The target was a bacterial protein containing a polymerase nucleotidyl transferase domain. Its binding site combined a helical surface, rich in aromatic side chains and interspersed with polar ones, with a neighbouring loop bearing positive charges.

Target sequence: MTPLDQYSRIINDLCEKHKVKRLYAFGSVLTDKFSETSDIDFMVDFDSIDLQQYADNYFSLKFALEETLHRRVDLLEERALKNPFFKKAVEGQRRLIYGS

Starting nanobody (VHH) sequence: EVQLVESGGGLVQPGGSLRLSCAASGFTSGRTVESWVRQAPGKGLEWIGRIDDEGNTNYNPSLKSLVTISRDNSKNTLYLQMNSLRAEDTATYYCAKMIFYDDDDSGFLVEEYWGQGTTVTVSS

Predicted starting complex, target first:
Amino acid sequence: MTPLDQYSRIINDLCEKHKVKRLYAFGSVLTDKFSETSDIDFMVDFDSIDLQQYADNYFSLKFALEETLHRRVDLLEERALKNPFFKKAVEGQRRLIYGS
Amino acid sequence: EVQLVESGGGLVQPGGSLRLSCAASGFTSGRTVESWVRQAPGKGLEWIGRIDDEGNTNYNPSLKSLVTISRDNSKNTLYLQMNSLRAEDTATYYCAKMIFYDDDDSGFLVEEYWGQGTTVTVSS
């Protein structure tokens, strides 16, 4: 059981509300290094390409996740990843939370 | 690169009004969306609203009647007008800017920038 499993239904509802195509977790939340003070790293891709909807959904989702999880959330946008080495590293060590 | 500096915070009486500014520097070539976000002491971040590069706004429904977001393109400055301030509006206020530009592989990419914040205290 991961730290995120107890929030699974709430996270799914938030993703649906905010037009998320896929949400992944990565980083320390998937390892034994995760602590009560750790940030939680997510990577998101949204269905919408409307710029107004993109920003609205990004911020609302990020802050709703922080409220739900009671800690800081790093919500990385898959479309903002420019570093190919970092992108490949995350893709190799991420876990699908929502979507397909 | 893009830098954002908030200003205009300070002490204000309950019921009062305040206008915050966010001065942006640096060149951008993409479409933009600018947001205001706040964090009350001991609480999480709360999205206030945003304005796009065409002037269209959207607000957090719980704050919509209290705030107005605008910008002055000639000064490259974003504004947050707050009215009827209450003690619960005490917070650090941040601006954020998203820049969207074309990408042949993914259709578009986005970059996100944040300011350092300006503090508003509502107290008698």

All structures and effects on binding were computed predictions, not measurements. Residues are numbered sequentially along each chain, not by an antibody scheme.

In the starting model, the binder's CDR3 covered target Tyr54 and Tyr58 and reached target Arg79 and Lys82. Its framework lay against target Phe59 and Phe63, and CDR2 faced target Gln52 and Asp56. Each round edited the best binder so far, called the incumbent.

## Round 1: position 110

Changing valine 110 to threonine weakened predicted binding. The valine, in CDR3, had rested against target Tyr54 and Glu77, whereas the variant could not be placed reliably. Threonine has nearly the same shape but replaces a methyl with a hydroxyl, so this spot probably preferred a nonpolar surface.

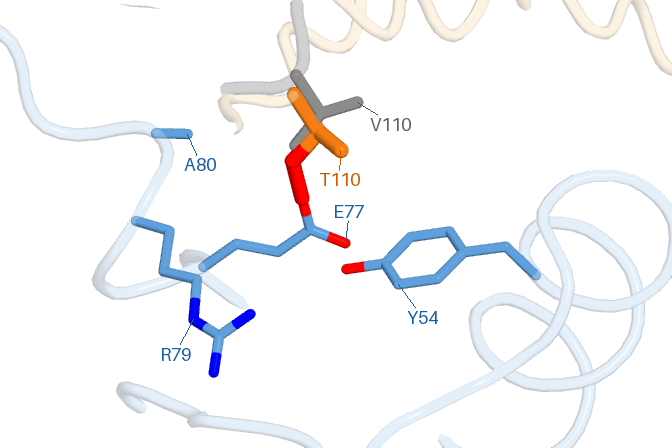
Valine 110 to threonine, with the old side chain in gray, the new one in orange and target Tyr54, Glu77, Arg79 and Ala80 in blue. Throughout, dashed lines are the polar contacts of just the one model drawn; only those that persist from model to model count as bonds in the text.

## Round 2: positions 33 and 100

Valine 33 to methionine with phenylalanine 100 to isoleucine was predicted to bind more loosely than the incumbent. Binder Val33 in CDR1 had touched target Ala55, and Phe100 in CDR3 had covered target Leu51 and Tyr54. No dependable binding geometry emerged, so the effect of a longer side chain could not be separated from that of a lost ring.

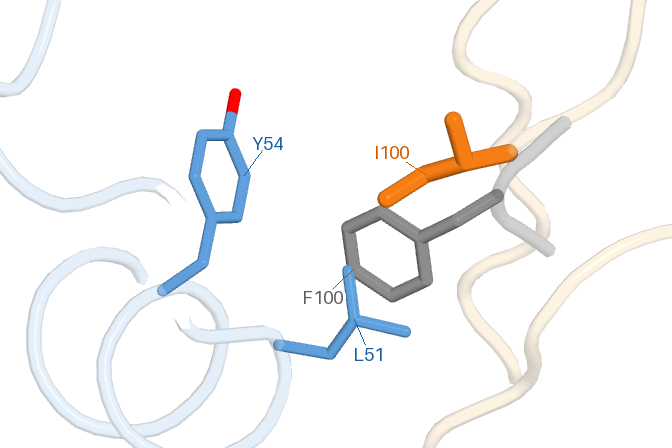
Phenylalanine 100 to isoleucine, overlaid on the earlier design's pose, with target Leu51 and Tyr54.

## Round 3: positions 52 and 111

With aspartate 52 to threonine and glutamate 111 to tryptophan, modelled binding trailed that of the incumbent. Binder Asp52 in CDR2 had contacted target Gln52, and Glu111 in CDR3 had formed a salt bridge with target Lys82. The variant's placement was uncertain, and removing either acid from its polar partner could have contributed.

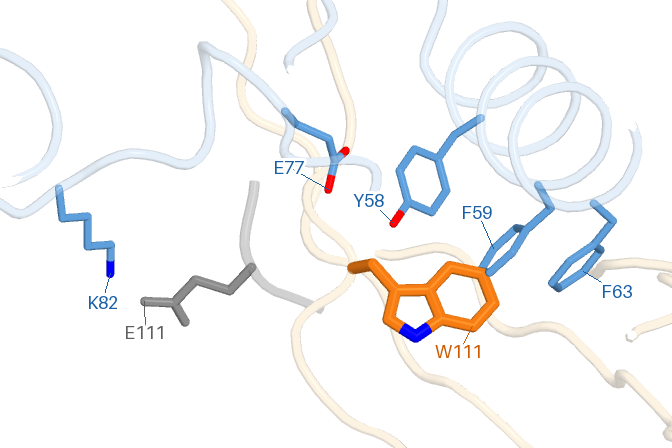
Glutamate 111 to tryptophan, overlaid on the earlier design's pose, with target Tyr58, Phe59, Phe63, Glu77 and Lys82.

## Round 4: position 112

Changing glutamate 112 to leucine strengthened predicted binding, and the variant became the incumbent. The CDR3 glutamate had lain against target Tyr58 and hydrogen-bonded to it, but also sat near the like charge of target Glu77. Leucine kept the packing without the hydrogen bond, and elsewhere binder Trp47 lost contact with target Asp56. Relief of charge repulsion, together with a nonpolar partner for the tyrosine ring, plausibly outweighed those losses.

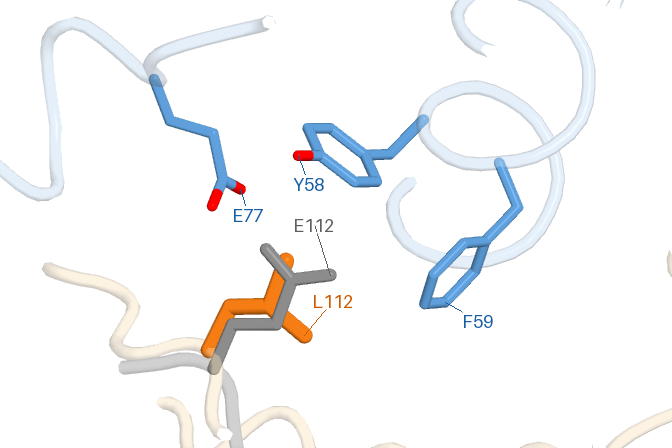
Glutamate 112 to leucine, with target Tyr58, Phe59 and Glu77.

## Round 5: position 112

Leucine 112 to isoleucine was expected to bind less tightly than the incumbent, so leucine stayed. Both isomers packed against target Tyr58, and the contacts did not explain the difference. Isoleucine branches closer to the backbone, which may have fitted less well.

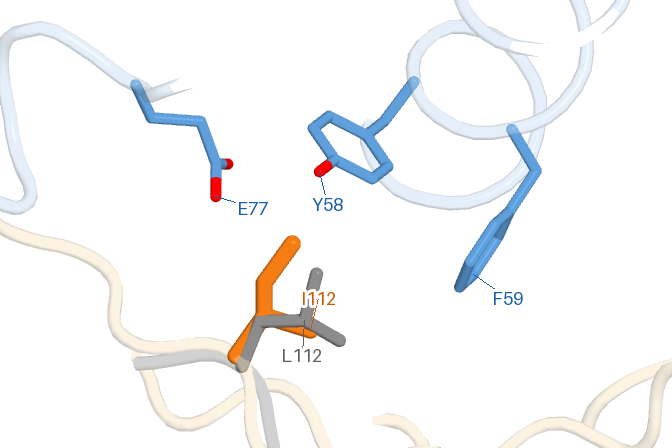
Leucine 112 to isoleucine, with target Tyr58, Phe59 and Glu77.

## Round 6: position 100

Computed binding by the phenylalanine 100 to leucine variant fell short of the incumbent's. Leucine still reached target Leu51 and Tyr54, but binder Val110 lost a contact with target Arg79. The broad aromatic ring may have both covered this patch better and helped hold the rest of CDR3 in place.

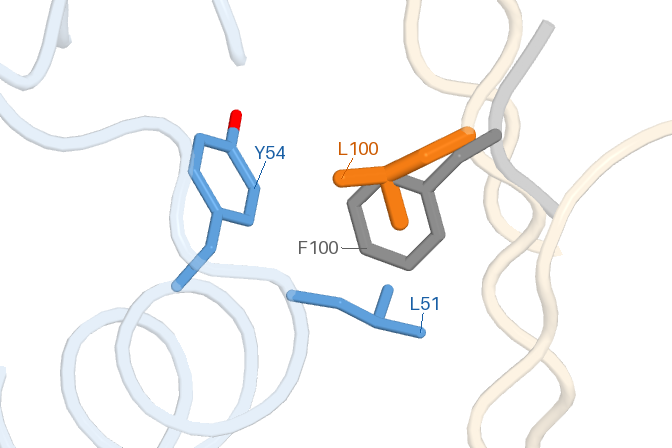
Phenylalanine 100 to leucine, with target Leu51 and Tyr54.

## Round 7: positions 100 and 108

Combining phenylalanine 100 to isoleucine with phenylalanine 108 to tyrosine weakened predicted binding. Both CDR3 rings had leaned on target Tyr54. Binder Phe108 had also touched target Ile49 and Arg79, with a backbone hydrogen bond to the arginine. The variant had no trustworthy pose, and this round alone could not assign the loss to either edit.

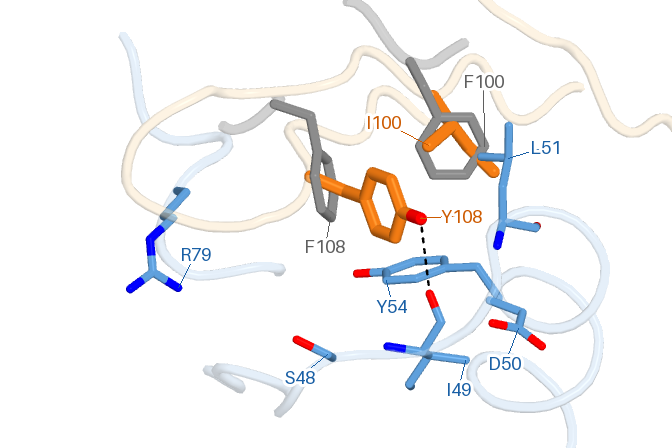
Phenylalanine 108 to tyrosine and phenylalanine 100 to isoleucine, with target Ile49, Leu51, Tyr54 and Arg79 among the residues drawn.

## Round 8: position 111

Glutamate 111 to tyrosine was modelled as a looser binder than the incumbent. Tyrosine remained against target Lys82 but could not form the salt bridge. Losing the negative charge or adding a bulky ring may have been responsible, and either would also fit the tryptophan variant of round 3.

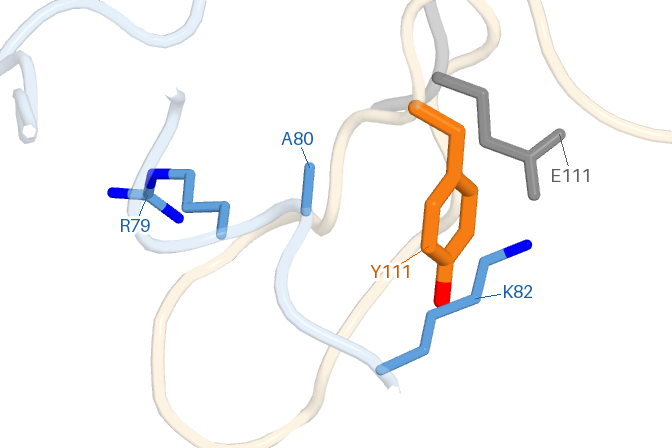
Glutamate 111 to tyrosine, with target Arg79, Ala80 and Lys82.

## Round 9: positions 56 and 96

With asparagine 56 to serine and alanine 96 to lysine, predicted binding fell far behind the incumbent's. Binder Asn56 in CDR2 had only grazed target Gln52, while Ala96, at the base of CDR3, had sat against target Phe59. A long, charged side chain beside that ring was the likelier problem, but the edits were not separated and the complex could not be modelled with confidence.

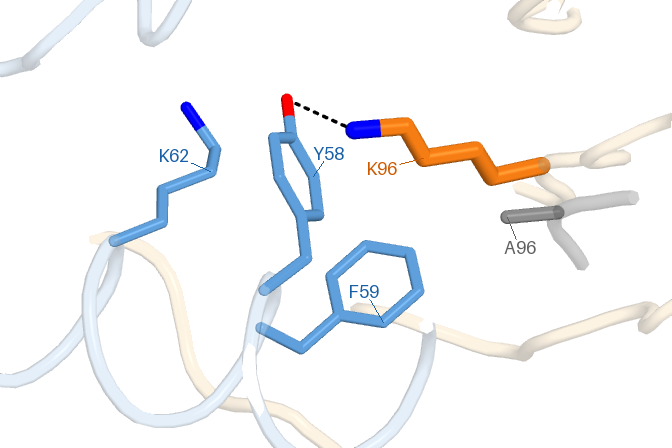
Alanine 96 to lysine, with target Tyr58, Phe59 and Lys62.

## Round 10: position 100

On its own, phenylalanine 100 to isoleucine reduced predicted binding. The ring that had covered target Leu51 and Tyr54 was gone, and no reliable pose was found. This edit could therefore have accounted for the losses in rounds 2 and 7, although its partners there were not shown to be harmless. Together with round 6, it suggested that an aliphatic side chain could not stand in for the ring.

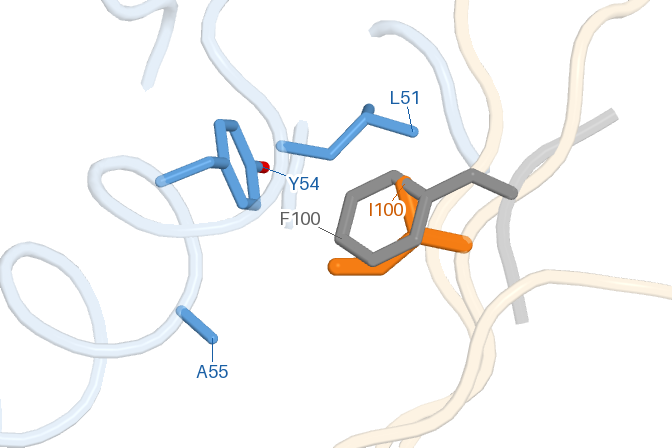
Phenylalanine 100 to isoleucine, with target Leu51, Tyr54 and Ala55.

## Round 11: positions 58 and 111

Asparagine 58 to lysine with glutamate 111 to aspartate was predicted to bind more tightly than the incumbent, and both edits were carried forward. In CDR2, lysine replaced a hydrogen bond to target Asp56 with a salt bridge. The shorter acid at binder position 111 still touched target Lys82 but lost its salt bridge, which was evidently dispensable in this combination. The new charge pair was a plausible source of the gain, although neither edit was tested alone.

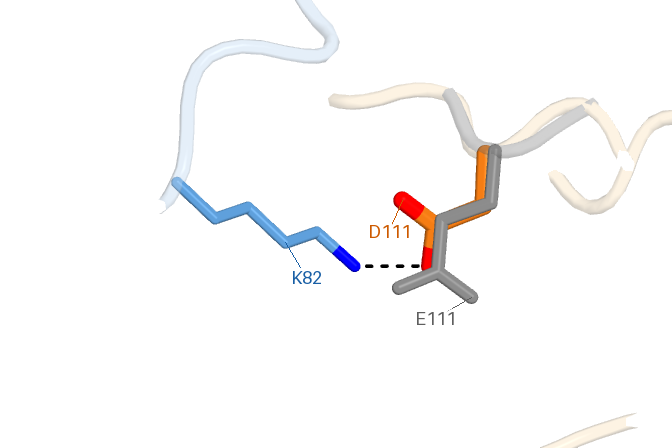
Glutamate 111 to aspartate, with target Lys82.

## Round 12: position 98

Modelled binding by the methionine 98 to phenylalanine variant surpassed the incumbent's, and the edit was kept. Before and after, this CDR3 residue contacted target Tyr54, Ala55, Tyr58 and Phe59, so new partners did not explain the gain. A rigid, flat ring may have filled this aromatic hollow better than a flexible methionine.

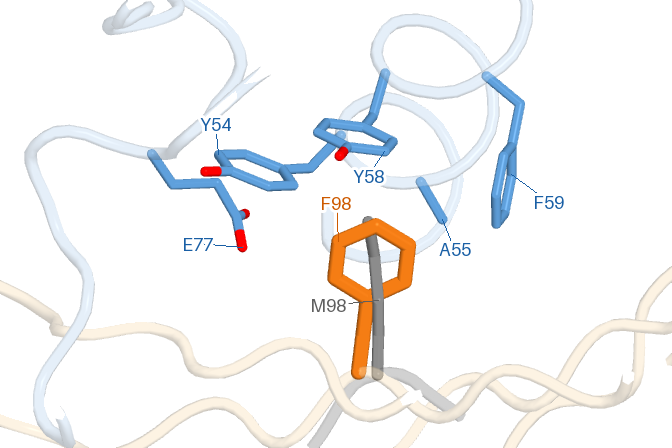
Methionine 98 to phenylalanine, with target Tyr54, Ala55, Tyr58, Phe59 and Glu77.

## Round 13: positions 108 and 110

Phenylalanine 108 to tyrosine with valine 110 to isoleucine greatly weakened predicted binding. Binder Tyr108 exchanged contact with target Tyr54 for target Ile49 and added a hydrogen bond to target Arg79. Binder Ile110 kept the valine's packing partners but lost its backbone-to-backbone hydrogen bonds with target Arg79 and Leu81, while binder Leu109 gained contact with target Lys82. CDR3 had apparently shifted, giving up backbone pairing that the new contacts did not repay. Either edit could have caused this.

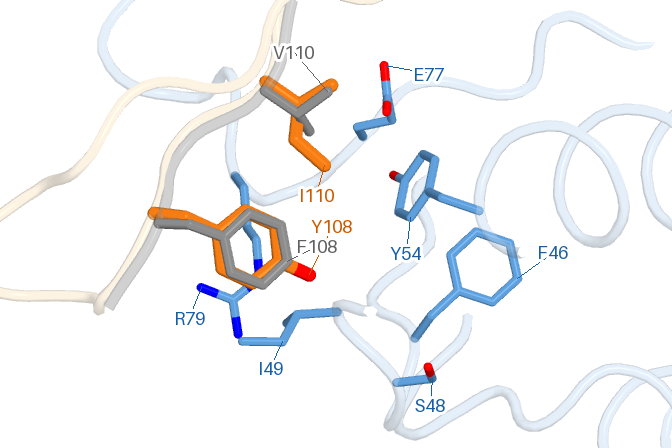
Valine 110 to isoleucine and phenylalanine 108 to tyrosine, with target Ile49, Tyr54, Glu77 and Arg79 among the residues drawn.

## Round 14: position 113

Tyrosine 113 to serine was about level with the incumbent in predicted binding and was not adopted. The CDR3 tyrosine had rested on target Lys82, whereas serine made no consistent contact with the target. That packing seemed to contribute little.

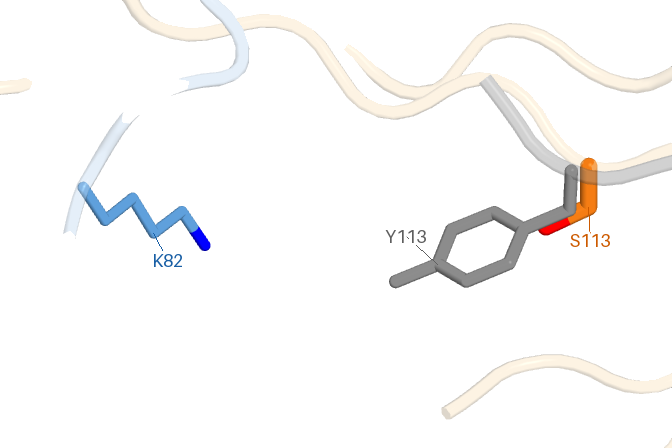
Tyrosine 113 to serine, with target Lys82.

## Round 15: position 110

Computed binding by the valine 110 to tryptophan variant trailed the incumbent's by a wide margin. Valine had fitted among target Tyr54, Glu77 and Arg79 while its backbone paired with the target loop. The variant could not be positioned convincingly, probably because the large indole had no room there.

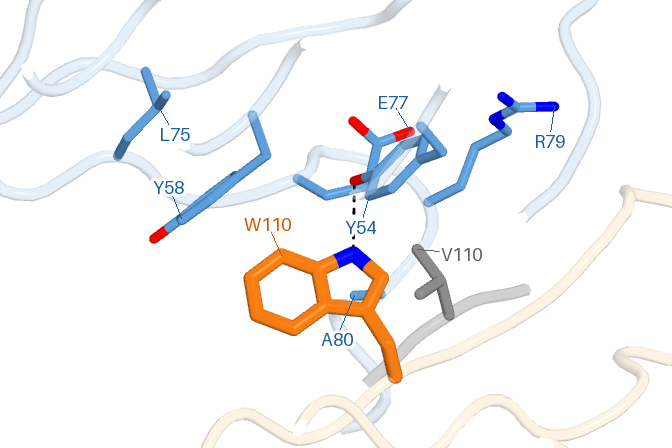
Valine 110 to tryptophan, with target Tyr54, Tyr58, Leu75, Glu77, Arg79 and Ala80.

## Round 16: positions 96 and 101

Alanine 96 to isoleucine with tyrosine 101 to phenylalanine lowered predicted binding. Binder Ile96 still met target Phe59, but Phe101 in CDR3 no longer held the tyrosine's contact with target Leu81. Crowding at the first position or the lost contact at the second could have been responsible.

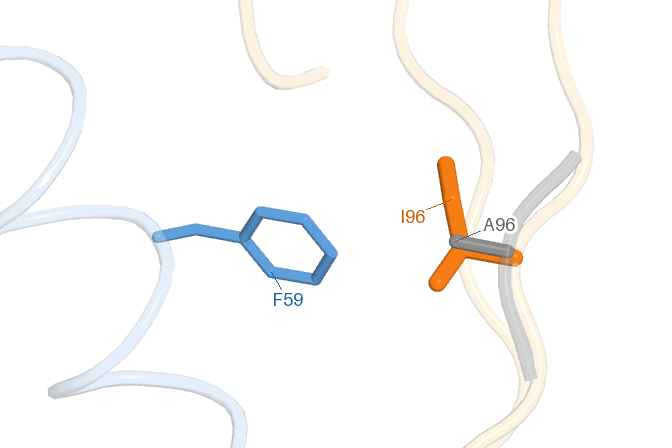
Alanine 96 to isoleucine, with target Phe59.

## Round 17: position 50

Arginine 50 to tyrosine was predicted to bind far more loosely than the incumbent. The CDR2 arginine had lain against target Gln52 and formed a salt bridge with target Asp56. Tyrosine touched both but offered no charge. Binder Val33 also lost contact with target Ala55, as did binder Trp47 with target Phe59, suggesting that the edit disturbed nearby packing as well.

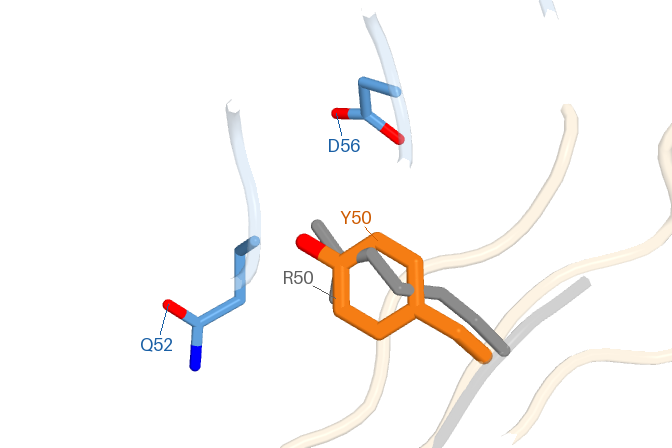
Arginine 50 to tyrosine, with target Gln52 and Asp56.

## The best design and the target's preferences

The best design came from round 12 and carried asparagine 58 to lysine, methionine 98 to phenylalanine, glutamate 111 to aspartate and glutamate 112 to leucine. Its predicted binding was far better than that of the starting design, and its interface was modelled with moderate confidence.

Final sequence: EVQLVESGGGLVQPGGSLRLSCAASGFTSGRTVESWVRQAPGKGLEWIGRIDDEGNTKYNPSLKSLVTISRDNSKNTLYLQMNSLRAEDTATYYCAKFIFYDDDDSGFLVDLYWGQGTTVTVSS

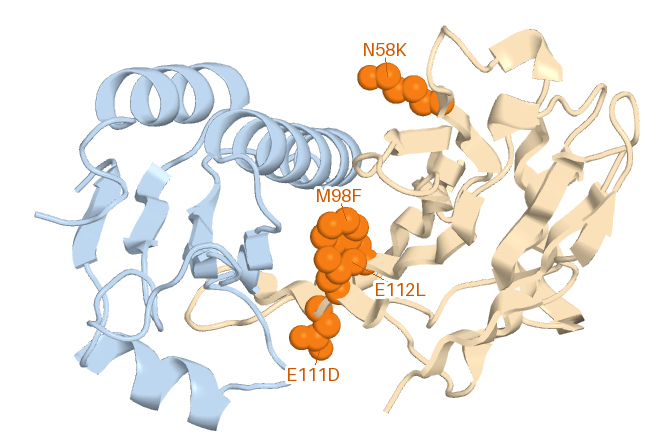
The whole final complex, with the target in pale blue, the binder in pale orange and the side chains that differ from the start as orange spheres.

The predictions favored closely fitted nonpolar side chains over the target's aromatic helix. These were phenylalanine at binder positions 98 and 100, and leucine at 112, between target Tyr58 and Glu77, in preference to glutamate or isoleucine. At binder position 110 they favored a compact valine, with its backbone paired to target Arg79 and Leu81. Binder Ala96 and Phe108 were retained but were only varied alongside other edits. Framework residues Val37, Leu45, Trp47 and Trp114 covered target Phe59 and Phe63 and went untested.

Around this core, the predictions favored complementary charge: binder Arg50 facing target Asp56 and, as a jointly tested pair, binder Lys58 facing the same acid and Asp111 beside the target's basic loop. Binder position 113 tolerated losing its ring. The changes to avoid in the binder were aliphatic replacements at 100, polarity or bulk at 110, large aromatics at 50 and 111 and, less certainly, larger side chains at 96.